# A nanobody at the helix and strand surface of an NTF2 family protein

The binder covered a surface where helices meet a beta strand on a nuclear transport factor 2 (NTF2) family protein from Halobacteria. The strand offered backbone hydrogen bonds, while the helices presented charged and polar side chains beside hydrophobic patches.

Target sequence: MERDLVDVVWDALHERVGDDLRTVVQYDASSSAVKFRPDVRERYDLDERQQILDDAIVQQLSFSDQGSVFKTGDLKSFVRVFDEAWVLTWREPSNVKAGFLVSIQRDGEIATMEDVEYCIQYLDEEIEPRL

Starting nanobody: EVQLVESGGGLVQPGGSLRLSCAASGFAISDGLSSWVRQAPGKGLEWIGRILSSGRTYYNPSLKSLVTISRDNSKNTLYLQMNSLRAEDTATYYCAKIIPVGEDEDYELFKFYWGQGTTVTVSS

Computed backbone of the complex, before any changes:
Amino acid sequence: MERDLVDVVWDALHERVGDDLRTVVQYDASSSAVKFRPDVRERYDLDERQQILDDAIVQQLSFSDQGSVFKTGDLKSFVRVFDEAWVLTWREPSNVKAGFLVSIQRDGEIATMEDVEYCIQYLDEEIEPRL
Amino acid sequence: EVQLVESGGGLVQPGGSLRLSCAASGFAISDGLSSWVRQAPGKGLEWIGRILSSGRTYYNPSLKSLVTISRDNSKNTLYLQMNSLRAEDTATYYCAKIIPVGEDEDYELFKFYWGQGTTVTVSS
Repeated sequence: MERDLVDVVWDALHERVGDDLRTVVQYDASSSAVKFRPDVRERYDLDERQQILDDAIVQQLSFSDQGSVFKTGDLKSFVRVFDEAWVLTWREPSNVKAGFLVSIQRDGEIATMEDVEYCIQYLDEEIEPRL
Repeated sequence: EVQLVESGGGLVQPGGSLRLSCAASGFAISDGLSSWVRQAPGKGLEWIGRILSSGRTYYNPSLKSLVTISRDNSKNTLYLQMNSLRAEDTATYYCAKIIPVGEDEDYELFKFYWGQGTTVTVSS
């Protein structure tokens, strides 16, 4: 199931943003499945890829208690904005240790912040019910 | 069977030092990434640092001067050395491991393992 769902998400997001899609990660407390654009994978060695996963999980756990400060409901997801990429972290609402990480080329030719919002809505509406 | 077992916790006086151990079985500790995380009573998890399969280490900047992560491959054990301990360092300390378990040209699968934790109490 892990690989199948990562492939489903990849295909849907790739249809939206094309080659600007960099990485899709599905994770939970015990595992992760990762799909890459080939050049993105080659940019990192295995240690560096594992370090990215460790960081994502630690950040997810560290932010679990911030939802009520703004009285706007639960924290759904967040986006880190880097020079070359947007990195979206999406939480499974029923399992704070599970979710998706999606990275999208920021300096590419296709994707905009509107497309990052589309990714959030896609995960909320199409993927969450399947989890 | 893959297991991580922390030990070395206990009561220590302020200003003291303590070395925690994380014994690994079912895999080589040098394979993949290992990390230390702690949880103070009533608080969320706090990342302490990580050691890569290369041996390179990275630390939480707020703790960097107080902690050192190392490993002994012959004993298959990860260590956390803590110095100048304060009451605020009272916490349960966990080791964690990321292990690659599958791959394809555009796909990777990893497993995560966590120990049960060992408790450190810093008190007079």

All structures and effects on binding described here were computed, so they are plausible estimates rather than measurements. Residues are numbered sequentially along each chain, without an antibody numbering scheme.

Initially, the binder's CDR3 loop paired with the target backbone between Ser30 and Phe36, while CDR1, CDR2 and the framework faced the helical stretch from Asp47 to Leu61. Each candidate was made from the best design so far, the incumbent, and compared with it.

## CDR2 and the polar helical face

The first candidate, p.Tyr58Thr, ranked level with the starting design. The binder's tyrosine had rested against target Gln51, which the shorter threonine hardly reached. That contact apparently contributed little.

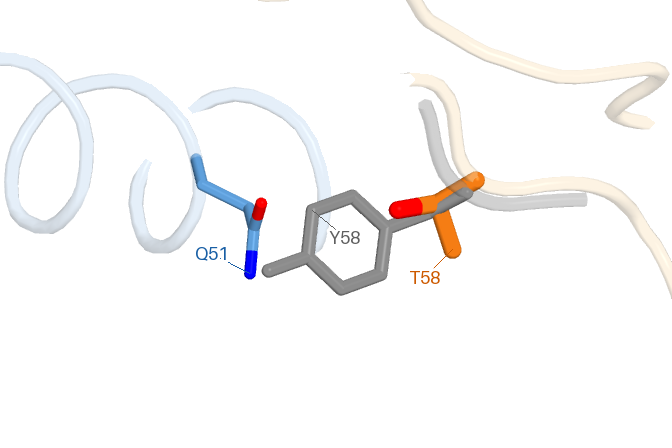
The mutation p.Tyr58Thr beside target Gln51, with the old side chain gray, the new one orange and target residues blue. In every panel, a dashed line is a polar contact in that particular model; the text goes by what most predictions agree on, which may be fewer bonds.

With p.Tyr58Asn, predicted binding was essentially unchanged. Asparagine also only grazed target Gln51, while binder Arg50 gained a salt bridge to target Asp55. An aromatic ring seemed optional here, although Tyr58 stayed.

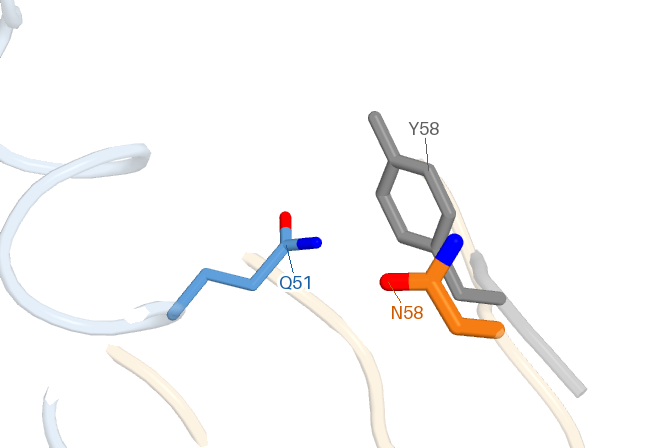
The mutation p.Tyr58Asn beside target Gln51.

The mutation p.Ser53Asn made no appreciable difference in silico. Serine's hydrogen bond to target Asp47 gave way to one involving backbone, and binder Ile98 gained a backbone hydrogen bond to target Gln50. One small polar residue seemed as suitable as the other.

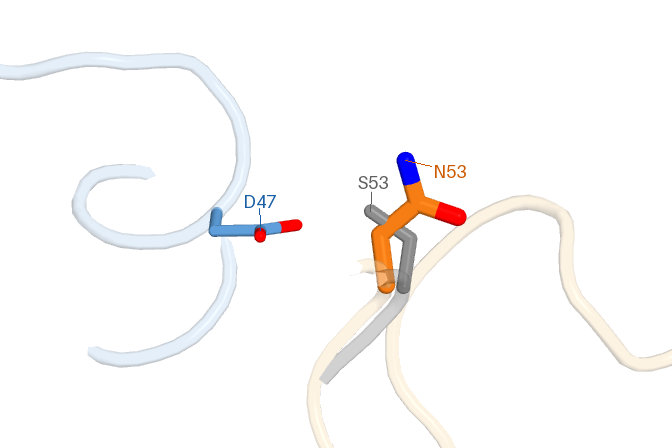
Binder position 53 in p.Ser53Asn, with target Asp47.

Next, p.Leu52His ranked alongside the incumbent. Histidine preserved leucine's packing against target Asp47 and Gln51 and added hydrogen bonds to Gln51 and the Asp47 backbone. Binder Arg50 gained a salt bridge to target Asp55, but binder Tyr58 lost its packing. Polar groups must shed water to pair up, which may explain why the added bonds brought no advantage.

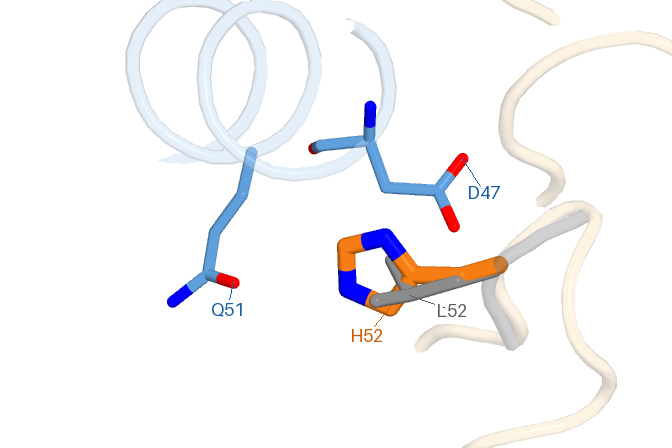
The mutation p.Leu52His with target Asp47 and Gln51.

## Charged and hydrophobic contacts of CDR3 and CDR2

Together, p.Asp106Ser and p.Glu108Asp left predicted binding about the same. Their backbone hydrogen bonds to target Phe36 and Val34, respectively, survived. The shorter Asp108 no longer packed against target Phe36 or Arg41, but kept the salt bridges to Arg41 and Arg49, suggesting that charge mattered more than length.

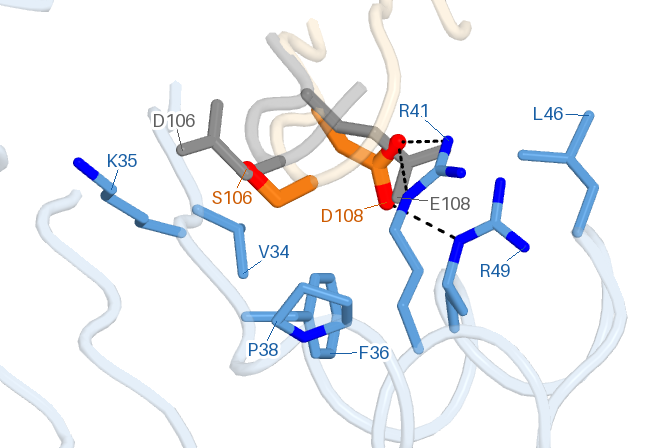
The mutations p.Asp106Ser and p.Glu108Asp near target Val34, Phe36, Arg41 and Arg49.

The mutation p.Glu108Ile was predicted to destabilize the complex. Isoleucine retained the backbone bond to target Val34 and packing against Phe36 and Arg49, but could not form salt bridges with Arg41 and Arg49. Binder Glu103 picked up a bridge to Arg49, evidently without compensating. Since aspartate had been tolerated, the missing negative charge was the likely cause.

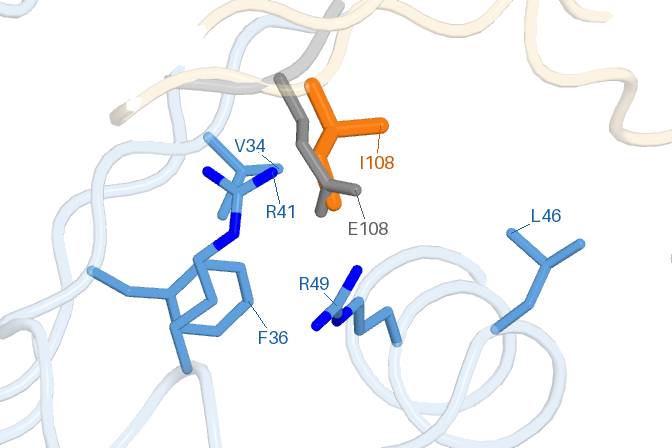
The mutation p.Glu108Ile among target Val34, Phe36, Arg41 and Arg49.

The candidate carrying p.Ser53Lys performed much like the incumbent in silico. Despite its positive charge, lysine formed no salt bridge with target Asp47, and a backbone hydrogen bond replaced serine's bond. Side-chain identity again seemed unimportant here.

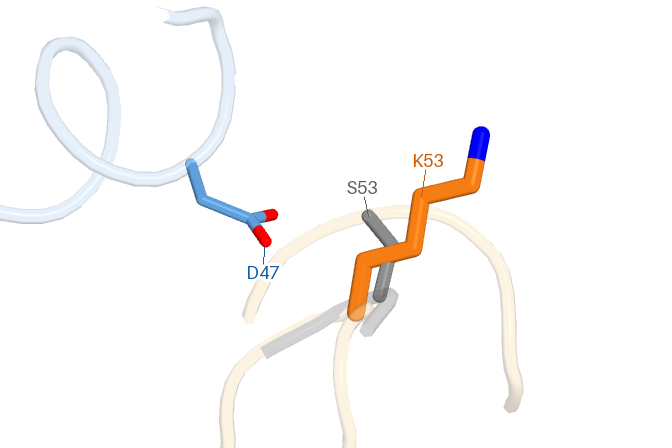
Binder position 53 in p.Ser53Lys, with target Asp47.

Predicted binding was weaker with p.Phe110Leu. Phenylalanine had nestled among target Val34, Leu46, Gln50 and Leu53, whereas leucine kept only the Leu53 packing and the backbone bond to Ser32. Binder Ile98 also lost its packing against target Leu53, and binder Glu108 its hold on target Arg41. The smaller side chain probably left this largely hydrophobic site underfilled.

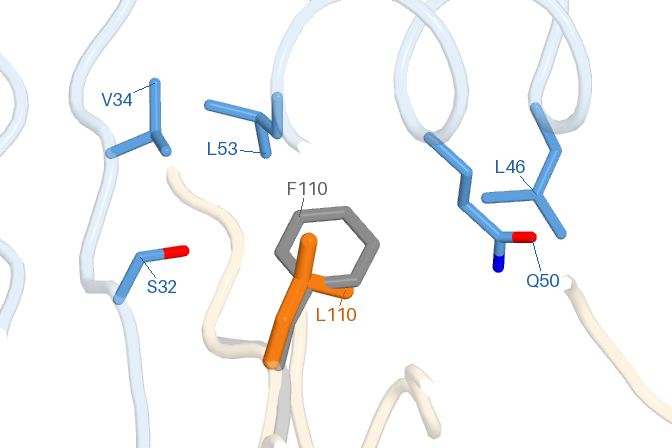
The mutation p.Phe110Leu among target Ser32, Val34, Leu46, Gln50 and Leu53.

The mutation p.Arg50Lys left the ranking about where it was. Like arginine, lysine lay against target Gln51 and Asp54 and formed a salt bridge with the latter, so the exchange appeared conservative. The starting design remained the incumbent.

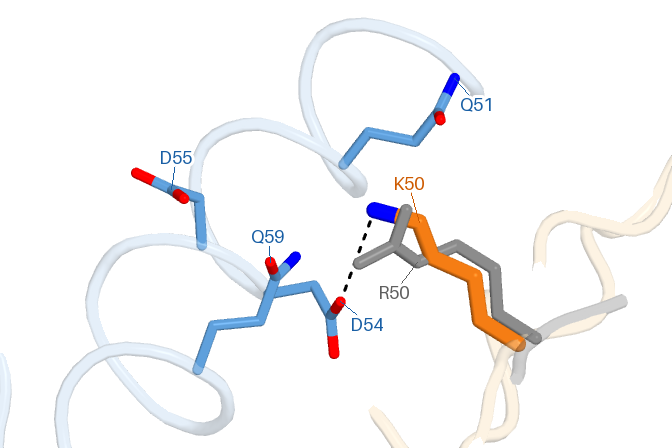
The mutation p.Arg50Lys near target Gln51, Asp54, Asp55 and Gln59.

## CDR3 along the target strand

With p.Tyr107Leu, predicted binding was stronger, and this candidate became the incumbent. Tyrosine had contacted target Arg3 and Ala33; leucine kept Arg3 and exchanged Ala33 for Val6 and Lys35. Its branched hydrocarbon may have better suited the valine and the aliphatic stem of the lysine. The gain came even though binder Asp106 approached the similarly charged target Asp7 and binder Glu105 lost a backbone bond to target Arg41.

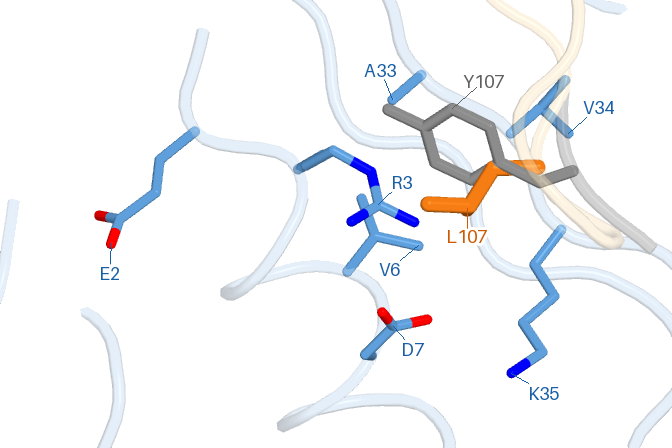
The mutation p.Tyr107Leu near target Arg3, Val6, Ala33 and Lys35.

On that background, p.Phe110Tyr ranked about the same and was not retained. Tyrosine preserved the backbone bond to target Ser32 and packing against Val34, Gln50 and Leu53, though not Leu46. Unlike leucine, a second aromatic residue seemed able to fill the site adequately.

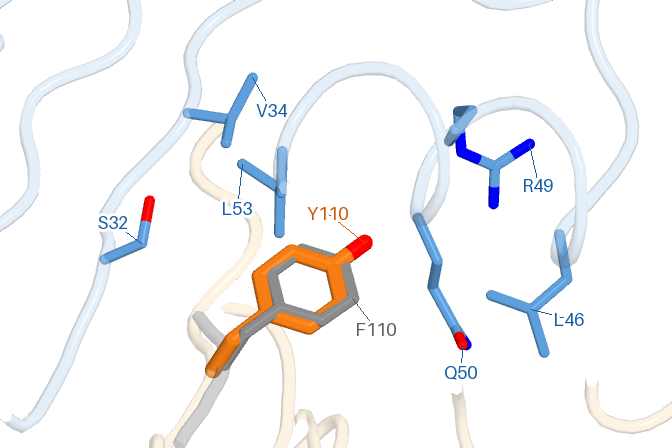
The mutation p.Phe110Tyr among target Ser32, Val34, Leu46, Gln50 and Leu53.

The pair p.Lys111Glu and p.Phe112Ile outperformed the incumbent in silico and was carried forward. Binder residue 111 only brushed target Ser30 and Ser31, whichever charge it bore. Ile112 kept the backbone bond to target Ser30 and packing along Ala29 to Ser31, but gave up Ser32 and Ile57. Elsewhere, binder Ser35 gained a hydrogen bond to target Asp54, and binder Val37 and Pro100 met target Leu61 and Gln50, respectively. The binder may have settled differently, but neither mutation could be credited alone.

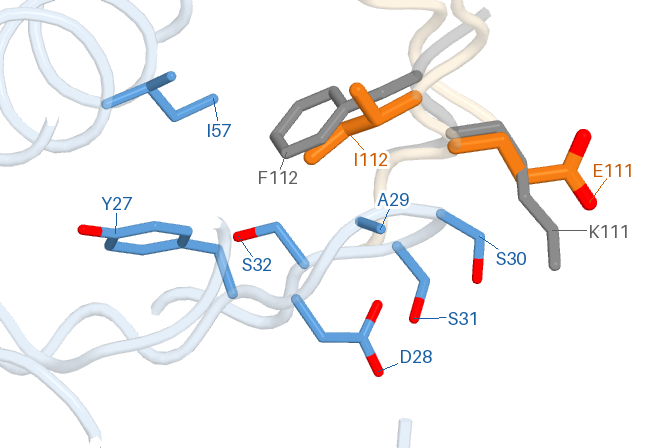
The mutations p.Lys111Glu and p.Phe112Ile near target Ala29, Ser30, Ser31, Ser32 and Ile57.

## The helical face and the adjoining strand

The mutation p.Arg50His was predicted to stabilize the complex and entered the incumbent. Arginine had packed against target Asp54 and formed a salt bridge with it; histidine packed against and hydrogen-bonded to both Gln51 and Asp54. In the binder framework, Trp47 gained contact with target Gln59, and Trp114 with target Val58 and Leu61, while Val37 left Leu61. Given lysine's neutral result, a compact hydrogen-bonding ring may have fitted better than a long cation.

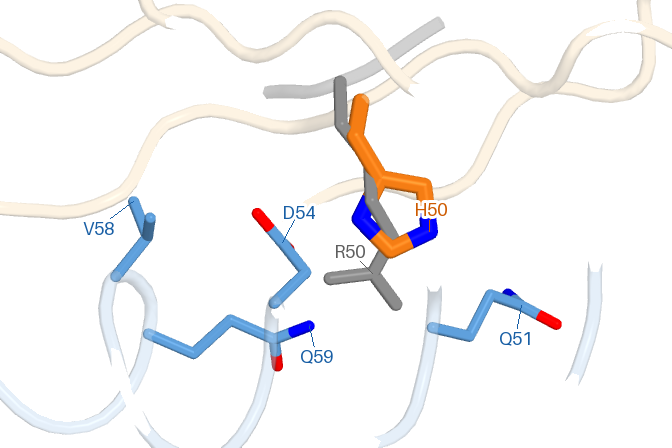
The mutation p.Arg50His near target Gln51, Asp54, Val58 and Gln59.

A candidate combining p.Leu52Val and p.Phe110Tyr ranked higher, and both mutations were kept. Valine maintained leucine's contacts with target Asp47 and Gln51. Tyrosine retained target Ser32, Val34 and Leu53 but no longer packed against Gln50, while binder Ser53 gained hydrogen bonds to target Asp47 and Gln50. Tyrosine alone had been neutral in an earlier incumbent and valine was never tested alone, so the gain could have come from either or from their combination.

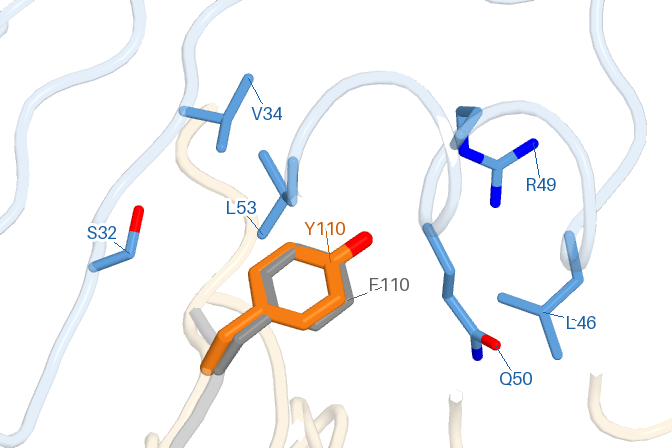
The p.Phe110Tyr mutation of this pair, with target Ser32, Val34, Gln50 and Leu53.

With p.Leu33Asn and p.Tyr110Asn, predicted binding was far weaker. Binder Asn33 kept contact with target Gln50 and added a backbone hydrogen bond there, but lost leucine's packing against Gln51 and Asp54. Binder Asn110 added a hydrogen bond to target Ser32 but lost Val34. Binder Trp47 and His50 also lost hydrogen bonding. Small amides probably replaced the larger nonpolar surfaces poorly, although each mutation's share was unresolved.

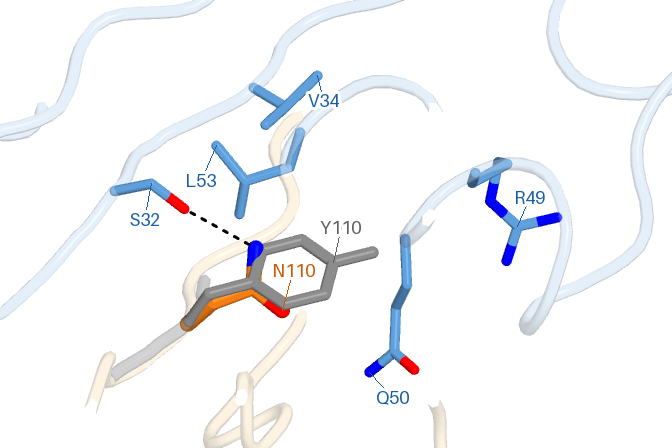
The p.Tyr110Asn mutation of this pair, with target Ser32, Val34, Gln50 and Leu53.

The mutations p.Leu107Tyr and p.Ile112Phe, which restored starting residues, underperformed the incumbent by a wide margin in silico. Binder residue 107 moved from target Val6 and Lys35 back to Arg3 and Ala33, and Phe112 added packing against target Ala29 and Ser32. Backbone bonds to target Arg41 returned, but binder Trp47 and Ser53 lost hydrogen bonds to target Ser62 and Gln50, respectively. The contacts did not readily explain so large a drop, though its direction agreed with the earlier results.

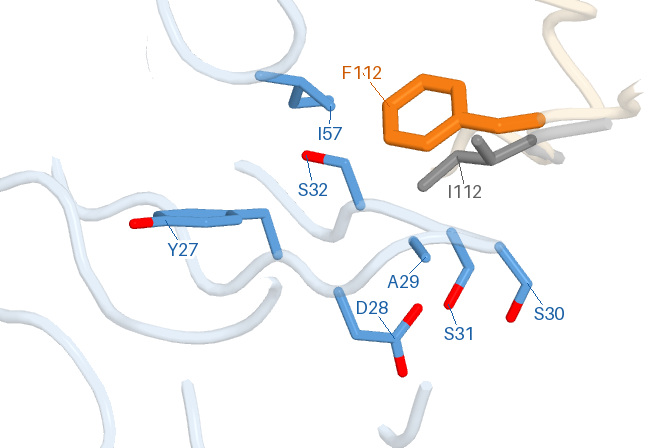
The p.Ile112Phe mutation of this pair, with target Ala29, Ser30, Ser31, Ser32 and Ile57.

The candidate with p.Gly32His and p.Pro100Tyr ranked far lower. Both original residues had scarcely reached target Gln50; now His32 hydrogen-bonded to it and Tyr100 leaned on target Leu46. However, binder Ser53 traded its bond to target Gln50 for one to Asp47, and binder Trp47 exchanged target Gln59 and Ser62 for Val58. Glycine permits unusual backbone angles and proline restricts them, so replacing either may have disturbed loop shape.

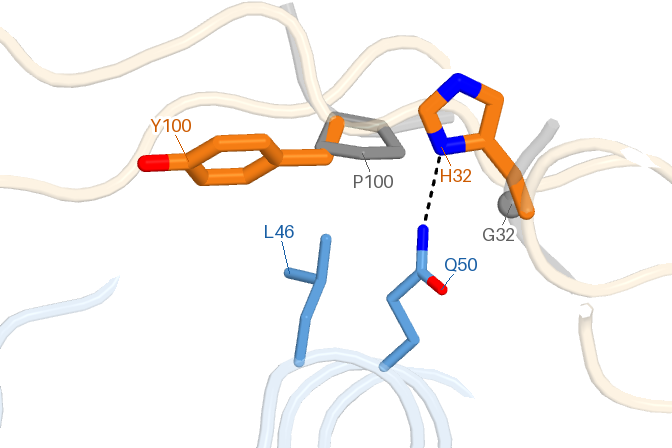
The mutations p.Gly32His and p.Pro100Tyr with target Leu46 and Gln50.

## The interface as a whole

The best design carried p.Arg50His, p.Leu52Val, p.Tyr107Leu, p.Phe110Tyr, p.Lys111Glu and p.Phe112Ile, and its predicted binding was far stronger than that of the starting nanobody. Its interface was modelled with confidence.

Best design: EVQLVESGGGLVQPGGSLRLSCAASGFAISDGLSSWVRQAPGKGLEWIGHIVSSGRTYYNPSLKSLVTISRDNSKNTLYLQMNSLRAEDTATYYCAKIIPVGEDEDLELYEIYWGQGTTVTVSS

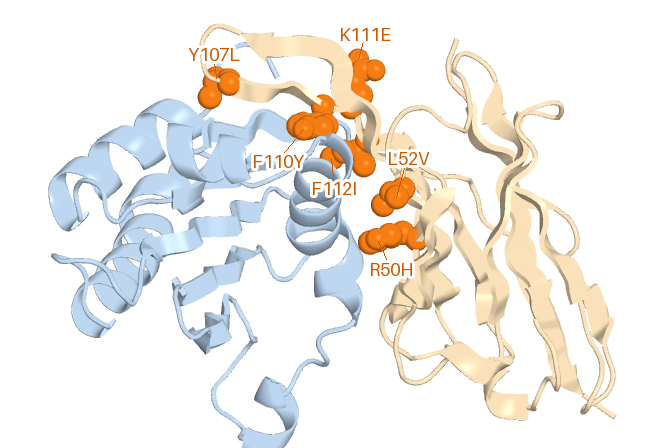
The whole complex, with the target pale blue, the binder pale orange and side chains that differ from the start as orange spheres.

Along the strand, the predictions favored a CDR3 whose residues 108, 110 and 112 paired with the backbone of target Val34, Ser32 and Ser30. They preferred an acid at binder position 108, facing target Arg41 and Arg49, an aromatic ring at 110, against target Val34 and Leu53, and leucine over tyrosine at 107. Binder Ile112 was favored in company with Glu111.

On the helical face, they favored histidine at binder position 50 for hydrogen bonding to target Gln51 and Asp54, with binder Leu33 packed alongside and the framework tryptophans covering target Val58, Gln59 and Leu61. Binder positions 52, 53 and 58 tolerated the alternatives tried. The predictions argued against removing the charge at 108 or the ring at 110, and against the paired changes that put asparagines at 33 and 110, aromatics at 107 and 112, or bulky residues in place of Gly32 and Pro100.